Side-chain replacements in a nanobody modelled against bacterial riboflavin synthase

This site on bacterial riboflavin synthase asks a binder to match several kinds of chemistry at once. Acidic side chains lie near aromatic and aliphatic ones, and a glycine-rich loop offers little but backbone. No binding measurement enters this note: all structures and effects are computed.

Target sequence: MFTGLIEQVGTIERIERREDGLGIRIRCALHPYKLGESIAVNGTCLTVKSFDEQQFEADASLETIDKTNLDSLEEGDRVHLERALALGDRLGGHMVTGHVDGVGSLIGRTPQGDYIRATFEVPRPLAPFLAPKGSISVNGVSLTVNTVAGTRFDVMLVPYTLDETTFGEMAEGAKVNLEVDILAKYVASLMGKPGVDAPEG

Starting nanobody sequence: QVQLQESGGGLVQAGGSLRLSCAASGITIGSSPVAWYRQTPGKQRERIAIINLRGRIKYVDSVKGRFTISRDDAKNTMYLQMNSLIPEDTAVYYCNLYDPYYRGGGDFWGRGTQVTVSS

Predicted structure:
């Protein structure tokens, strides 16, 4: 379980592509607590295989590669990192599972003072889960949805987010991992069941 | 209502020191990221110092070794100690608090305080 408040931007140091998945070495100052611990990499929950003071290694399955932007990563790329919540940690942002729902893209960036309005395109099946003022994880960063139009939503990226994540340097066309709010999934599931009245408004 | 109020700006001679303070009201700083920005006329605001979400302190190169960011949780106040000031440090200085626990993500700014370094 994660929060979408990333701890560090790491750098892809090495990628090993295999028939059964992907091996990734990530340079960072983040210290996993133990082997087998989960770390979110661009919002994708991966299990730590090895680590030291300067890096960790993790594997991604073929299924994970298929559902995320991890297969598009190259050595030198920067990624968002968050360790899994420990007992007693504060839940900032929103509940983030680390199970990516799909891959979207950054399609627009409009400066507004020190802020940037960023527009993202989502896969059509994810569009019903978007809500104005709702939460979404984008590459593992918890963002507040501003407006929704069809398969598109925008967010306002504040200076902290621009400076402490890769969003400050992200180019239009970039692929992003999306995880919709788990609360939206539960609401949609309940509204589709016989005998459950949908909320008005 | 959340408010950030800077104080401690003013005129100082090159080589001098100033300590900027920023008191928060309506919100507890706690472990939230705190930062100092500065802006000269005609330029975008520049972040010069931050204590980030993990408590790590970062500075831009132009102030590293001369400026120190800190905070006092008991006083709900953040600080910028500015030593060895040079005329290029002349700017309006703003404090910033980013509260990830505030509903919808809280990005709060002070009104700014002028620092003028004379040669």
């Amino acid at each position: 379980m994660f929060t979408g408040l990333i701890e560090q931007v790491g750098t892809i140091e090495r990628i090993e592509r295999r028939e059964d998945g992907l091996g990734i070495r990530i340079r960072c100052a983040l210290h996993p607590y133990k082997l087998g611990e989960s770390i979110a990499v661009n919002g994708t929950c991966l299990t730590v295989k090895s680590f030291d003071e300067q890096q960790f290694e993790a594997d991604a399955s073929l299924e994970t590669i298929d559902k995320t932007n991890l297969d598009s990563l190259e050595e030198g790329d920067r990624v968002h990192l968050e360790r899994a919540l420990a007992l007693g940690d504060r839940l900032g942002g929103h509940m983030v599972t680390g199970h990516v729902d799909g891959v979207g893209s950054l399609i627009g960036r409009t400066p507004q003072g020190d802020y940037i309005r960023a527009t993202f395109e989502v896969p059509r099946p994810l569009a019903p889960f978007l809500a104005p003022k709702g939460s979404i994880s984008v590459n593992g960063v918890s963002l507040t949805v501003n407006t929704v139009a069809g398969t598109r939503f925008d967010v306002m990226l504040v200076p902290y987010t621009l400076d402490e994540t890769t969003f400050g340097e992200m180019a239009e066309g970039a692929k992003v991992n999306l995880e919709v709010d788990i609360l939206a999934k539960y609401v949609a599931s309940l509204m589709g069941k016989p005998g459950v009245d949908a909320p008005e408004g | 209502q959340v408010q950030l109020q800077e104080s401690g700006g003013g005129l100082v001679q090159a080589g001098g020191s100033l300590r900027l303070s920023c008191a928060a009201s309506g919100i507890t700083i706690g472990s939230s990221p705190v930062a100092w920005y500065r802006q000269t006329p005609g330029k975008q605001r520049e972040r010069i110092a931050i204590i980030n979400l993990r408590g790590r302190i970062k500075y831009v190169d132009s102030v590293k070794g001369r400026f120190t960011i800190s905070r006092d949780d008991a006083k709900n106040t953040m600080y910028l100690q500015m030593n060895s000031l040079i005329p290029e440090d002349t700017a309006v200085y703003y404090c910033n608090l980013y509260d990830p626990y505030y509903r919808g993500g809280g990005d709060f700014w002070g009104r700014g305080t002028q620092v003028t370094v004379s040669s």

Residues are numbered sequentially along each chain, without an antibody numbering scheme. In the starting model, the binder's Pro33, Ile50 and Tyr98 gather around target Tyr160, while its Arg45, Arg47, Arg54 and Lys58 pair with target carboxylates. Each variant is compared with its parent, the best design up to that point.

In terms of predicted binding, G104Y in CDR3 is a large step backward from the parent. The binder's Gly104 hydrogen-bonds through its backbone to target Thr144, whereas the variant has no reliable docked position. A tyrosine may lack room here, or may disfavor a backbone shape that glycine allows.

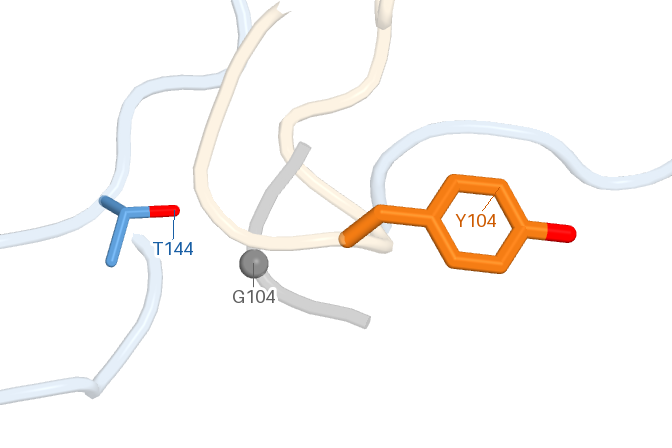
G104Y is laid onto the parent's pose near target Thr144, with the old residue in gray, the new in orange and the target in blue. Each close-up shows one of several predicted models, with close polar atoms joined by dashes; the description keeps to bonds found in a majority of the models.

With P100L in CDR3, the binder's modelled hold on the target loosens. Proline and leucine both rest against target Leu5, so the contacts do not explain the loss. Proline's ring may help by restraining the loop.

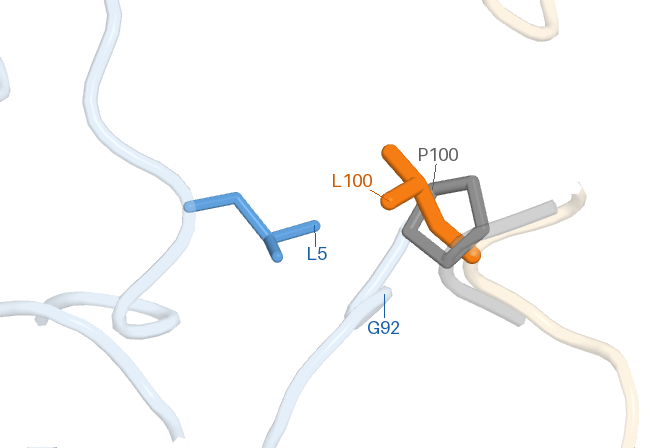
P100L is shown with target Leu5 and Gly92.

With G30I and S31N together in CDR1, predicted binding holds steady. Neither glycine nor isoleucine at binder position 30 engages the target consistently, and asparagine gives up only the glancing contact of Ser31 with target Arg90. The parent is retained.

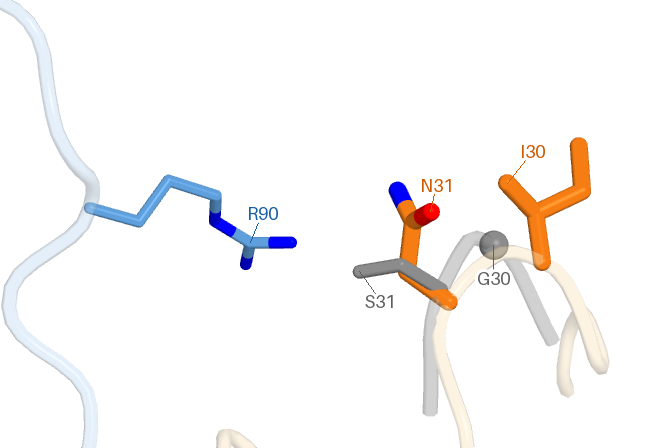
G30I and S31N are shown with target Arg90.

The likely effect of K58Y in CDR2 is that binding gets weaker. The binder's Lys58 forms a salt bridge with target Glu164, while the neutral tyrosine finds no lasting partner. Losing the charge pair is the probable cost.

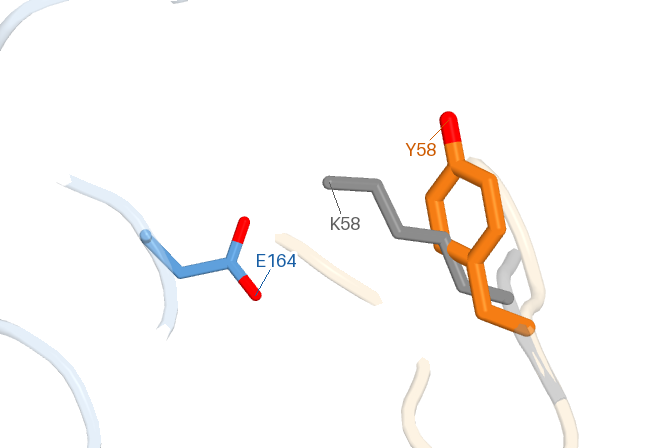
K58Y is shown with target Glu164.

For computed binding, D107P in CDR3 is a step backward. The binder's Asp107 hydrogen-bonds to target Tyr115 and lies against Val158, but the variant cannot be placed with confidence. Proline removes the carboxylate and constrains the backbone, and either change could be responsible.

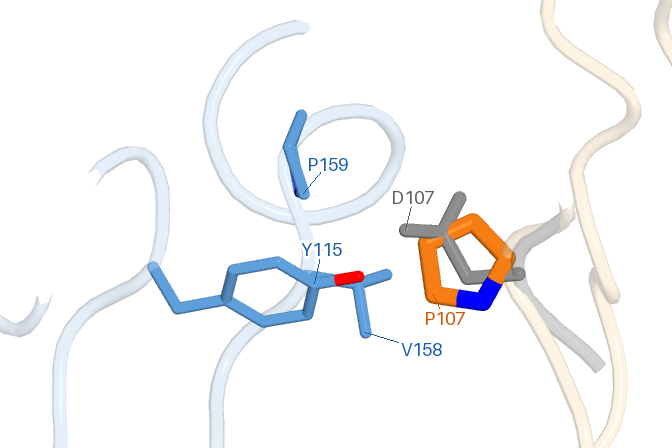
D107P is laid onto the parent's pose beside target Tyr115, Val158 and Pro159.

With I50Y in CDR2 and Y101V in CDR3, the predicted hold loosens greatly. In the parent, binder Ile50 meets target Tyr160, and binder Tyr101 lies over target Arg90 and Gly92. The variant's binding geometry is uncertain. Crowding near Tyr160 is a plausible cause, although the two replacements cannot be judged separately.

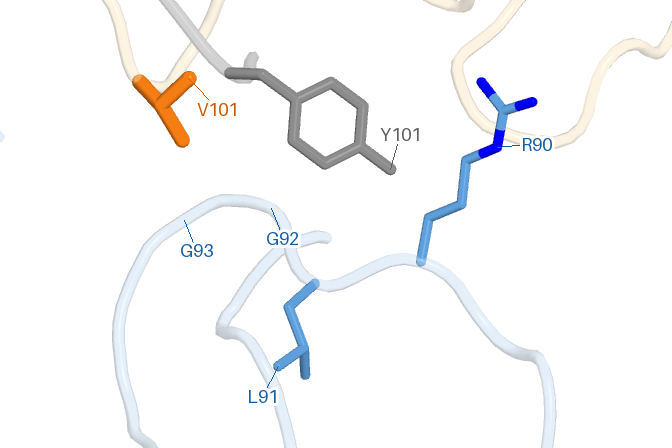
Y101V is shown with target Arg90, Leu91, Gly92 and Gly93.

With P33H in CDR1 and Y98Q in CDR3, modelled binding weakens sharply. Both original binder residues press against target Tyr160, and Tyr98 also covers Val158. No dependable pose emerges once both become more polar. This suggests that the patch needs nonpolar partners, without showing which replacement costs more.

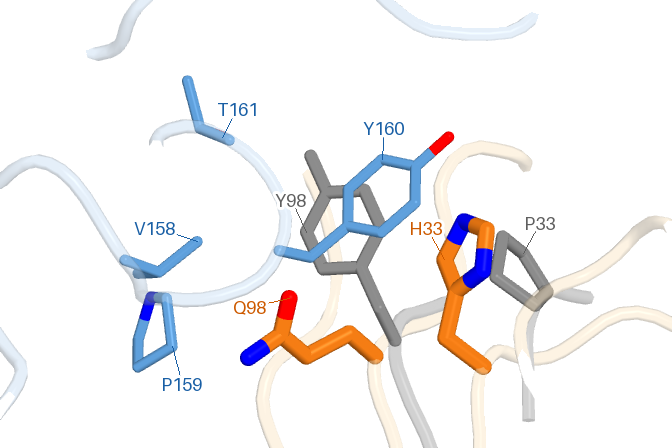
P33H and Y98Q are shown with target Val158, Pro159, Tyr160 and Thr161.

The likely effect of R54W in CDR2 together with Y101A in CDR3 is that binding gets stronger. Binder Arg54 makes a salt bridge with target Glu7; tryptophan instead spreads across Leu5, Ile6 and Glu7 and hydrogen-bonds to the Ile6 backbone. At binder position 101, alanine gives up tyrosine's contact with target Arg90, stays against Gly92 and adds a backbone-to-backbone hydrogen bond with it. Either change could supply the gain, and both pass into the new parent.

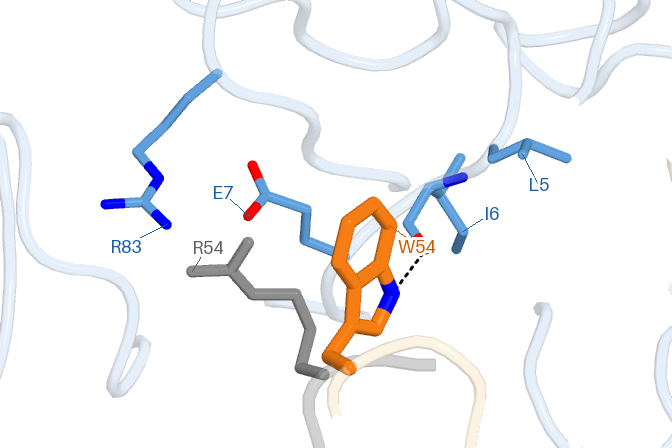
R54W is shown with target Leu5, Ile6, Glu7 and Arg83.

In predicted binding, Y98W in CDR3 falls behind the parent. Tryptophan touches the same target residues as tyrosine, Val158 and Tyr160, leaving no obvious explanation in the contacts. The larger ring may simply fit less well.

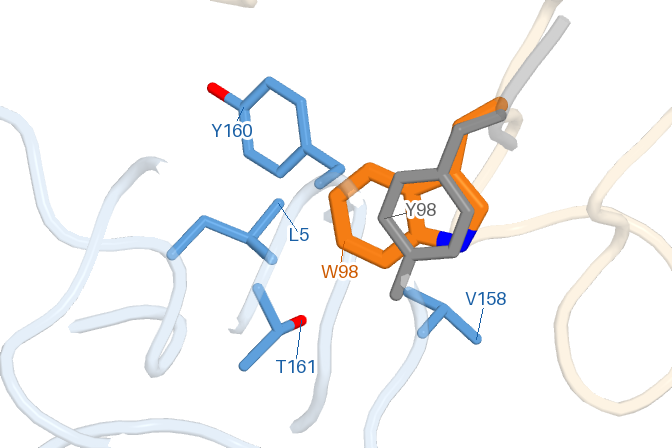
Y98W is shown with target Leu5, Val158, Tyr160 and Thr161.

With S31N alone, the computed hold on the target is essentially unchanged. In this parent, binder Ser31 hydrogen-bonds to target Arg90, which asparagine only brushes. That bond appears to contribute little, perhaps because water can substitute for it. Serine stays.

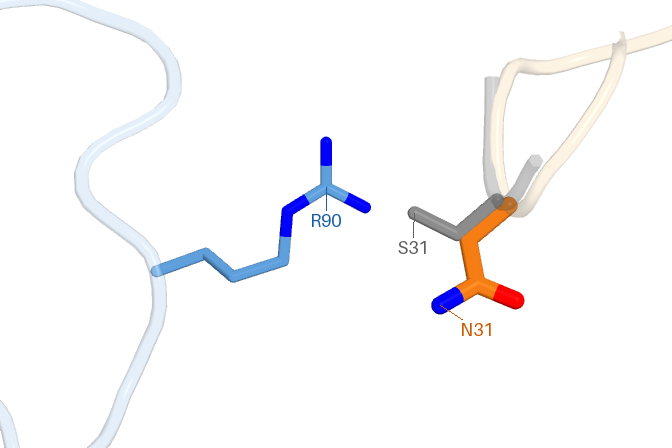
S31N is shown with target Arg90.

With A101Y, predicted binding holds steady. The restored binder tyrosine lies across target Arg90, Leu91 and Gly92 but lacks alanine's backbone hydrogen bond to Gly92, so the two arrangements seem about equivalent. By inference, R54W supplies most of the earlier joint gain. Alanine remains in the parent.

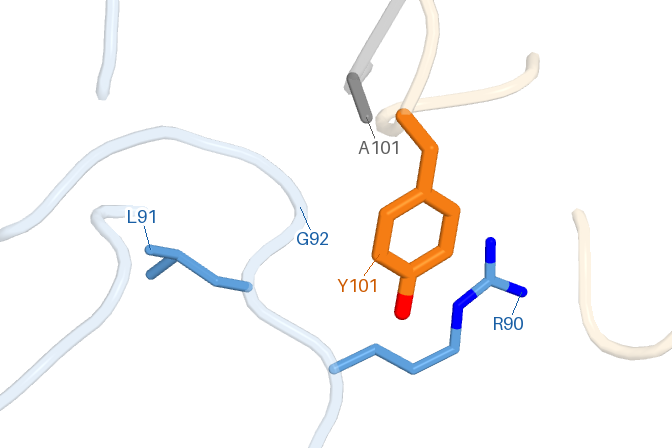
A101Y is shown with target Arg90, Leu91 and Gly92.

The likely effect of I50V is that binding gets neither stronger nor weaker. Binder Ile50 sits against target Tyr160, while the shorter valine only grazes Tyr160 and Glu164. A slightly smaller aliphatic group is apparently tolerated, but isoleucine is kept.

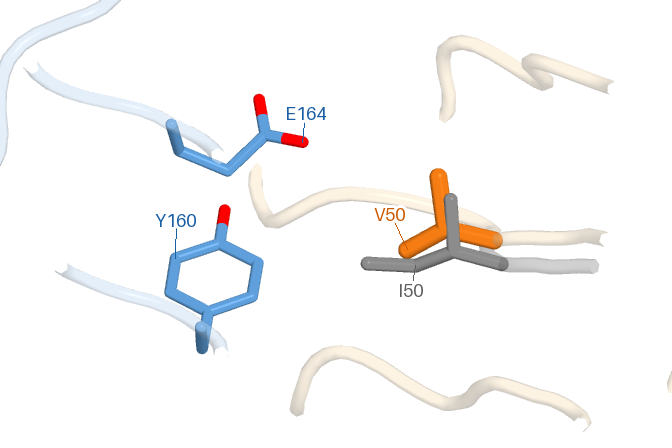
I50V is shown with target Tyr160 and Glu164.

In terms of modelled binding, L53P in CDR2 is an improvement over the parent. Binder Leu53 packs against target Leu5 and makes a backbone hydrogen bond to Tyr160, whereas proline touches both only lightly. The binder also loses the packing of Asn52 on Tyr160 and the bond from Trp54 to the Ile6 backbone. These losses cannot account for a gain, which may instead come from proline setting a favorable loop shape. Pro53 is carried forward.

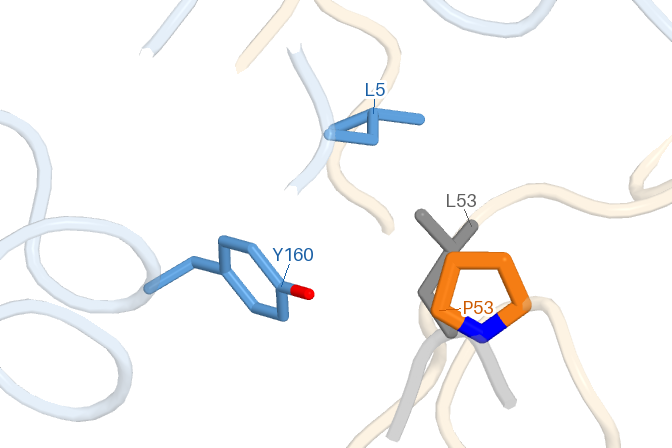
L53P is shown with target Leu5 and Tyr160.

With W54R, the predicted hold tightens. Tryptophan's packing across target Leu5, Ile6 and Glu7 gives way to an arginine that bridges to both Glu7 and Glu82 and hydrogen-bonds to the Arg83 backbone, despite the like charge of that residue. Binder Pro100 also gains packing on target Gly93 and Ser142 and a backbone hydrogen bond to Thr144. In the starting design, this same arginine pairs only with Glu7. The preference at position 54 therefore seems to depend on context, with Pro53 perhaps directing arginine toward Glu82. This variant becomes the parent.

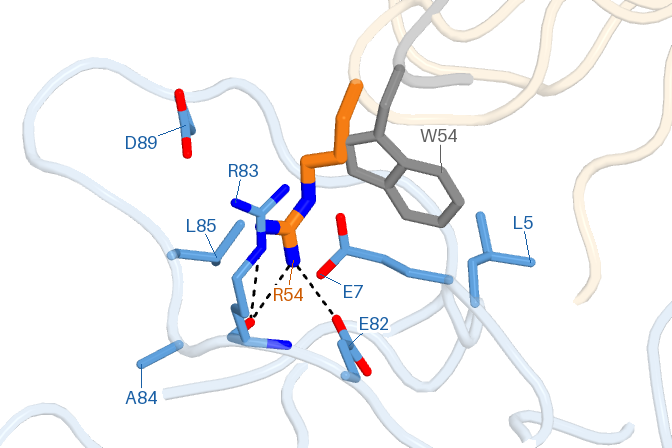
W54R is shown with target Leu5, Glu7, Glu82, Arg83, Ala84, Leu85 and Asp89.

With N52Q in CDR2, computed binding holds steady. Binder Asn52 skims target Tyr160 and Glu164, and the longer glutamine reaches Glu164 with a hydrogen bond. That carboxylate already has charged partners, which may be why a neutral donor adds little. The replacement is not kept.

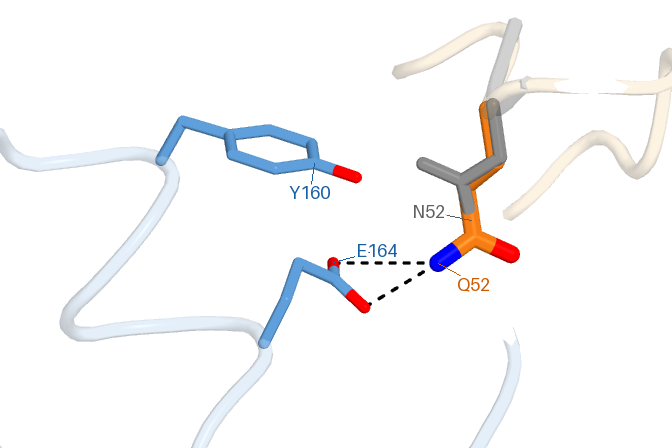
N52Q is shown with target Tyr160 and Glu164.

The likely effect of N52Q combined with G105L in CDR3 is that binding stays about the same. Binder Gln52 again bonds to target Glu164. Where binder Gly105 only just reaches target Thr144, leucine nestles against Tyr115, Met156 and Val158, but binder Pro100 loses its contact with target Ser142. The new packing may be offset by a shift in the loop, and the parent stands.

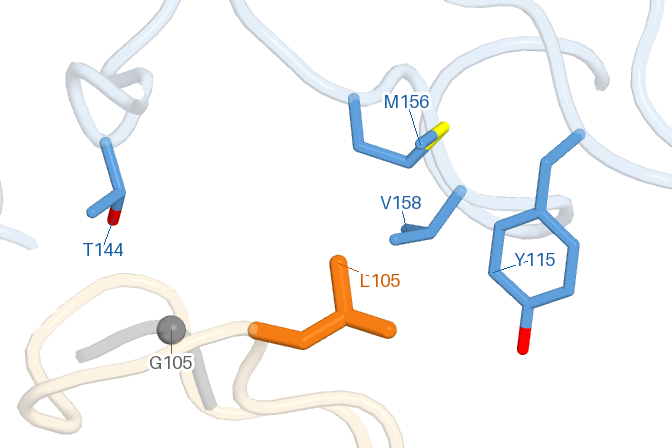
G105L is shown with target Tyr115, Thr144, Met156 and Val158.

The best design overall is the W54R variant, which differs from the start only by L53P and Y101A. It is predicted to bind far better than the starting nanobody, and its interface is modelled with confidence.

Final nanobody sequence: QVQLQESGGGLVQAGGSLRLSCAASGITIGSSPVAWYRQTPGKQRERIAIINPRGRIKYVDSVKGRFTISRDDAKNTMYLQMNSLIPEDTAVYYCNLYDPAYRGGGDFWGRGTQVTVSS

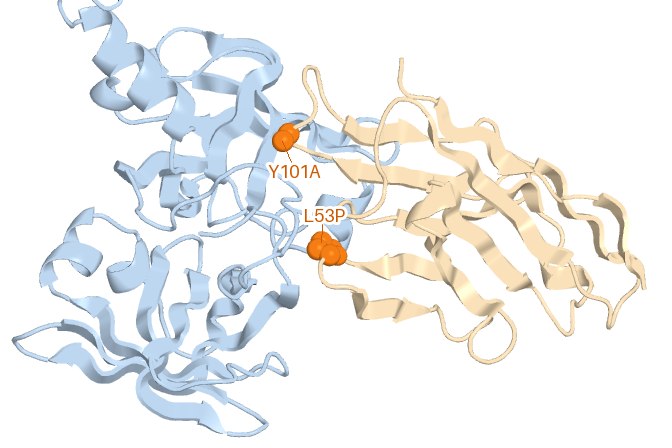
The final complex is shown with the target in pale blue, the binder in pale orange and the side chains that differ from the start as orange spheres.

The predictions favor a binder that surrounds target Val158 and Tyr160 with closely fitting, largely nonpolar side chains: Pro33, Tyr98 and isoleucine or valine at position 50. They also favor positive charge opposite the target's carboxylates, with Lys58 facing Glu164 and, alongside Pro53, Arg54 facing Glu7 and Glu82. Binder Arg45 pairs with target Asp114 and binder Arg47 with Asp163 and Glu164, although neither arginine is varied. In CDR3, the models favor Pro100 against target Leu5, Gly93, Ser142 and Thr144, and Asp107 bonding to target Tyr115. Binder position 101 accepts alanine or tyrosine, and the replacements tried at 30, 31, 52 and 105 make little difference.

The predictions disfavor tyrosine at binder position 104 or 58, tryptophan at 98, leucine at 100 and proline at 107, as well as the pairs I50Y with Y101V and P33H with Y98Q. Across these models, fit, charge pairing and probably loop shape matter more than added contact alone.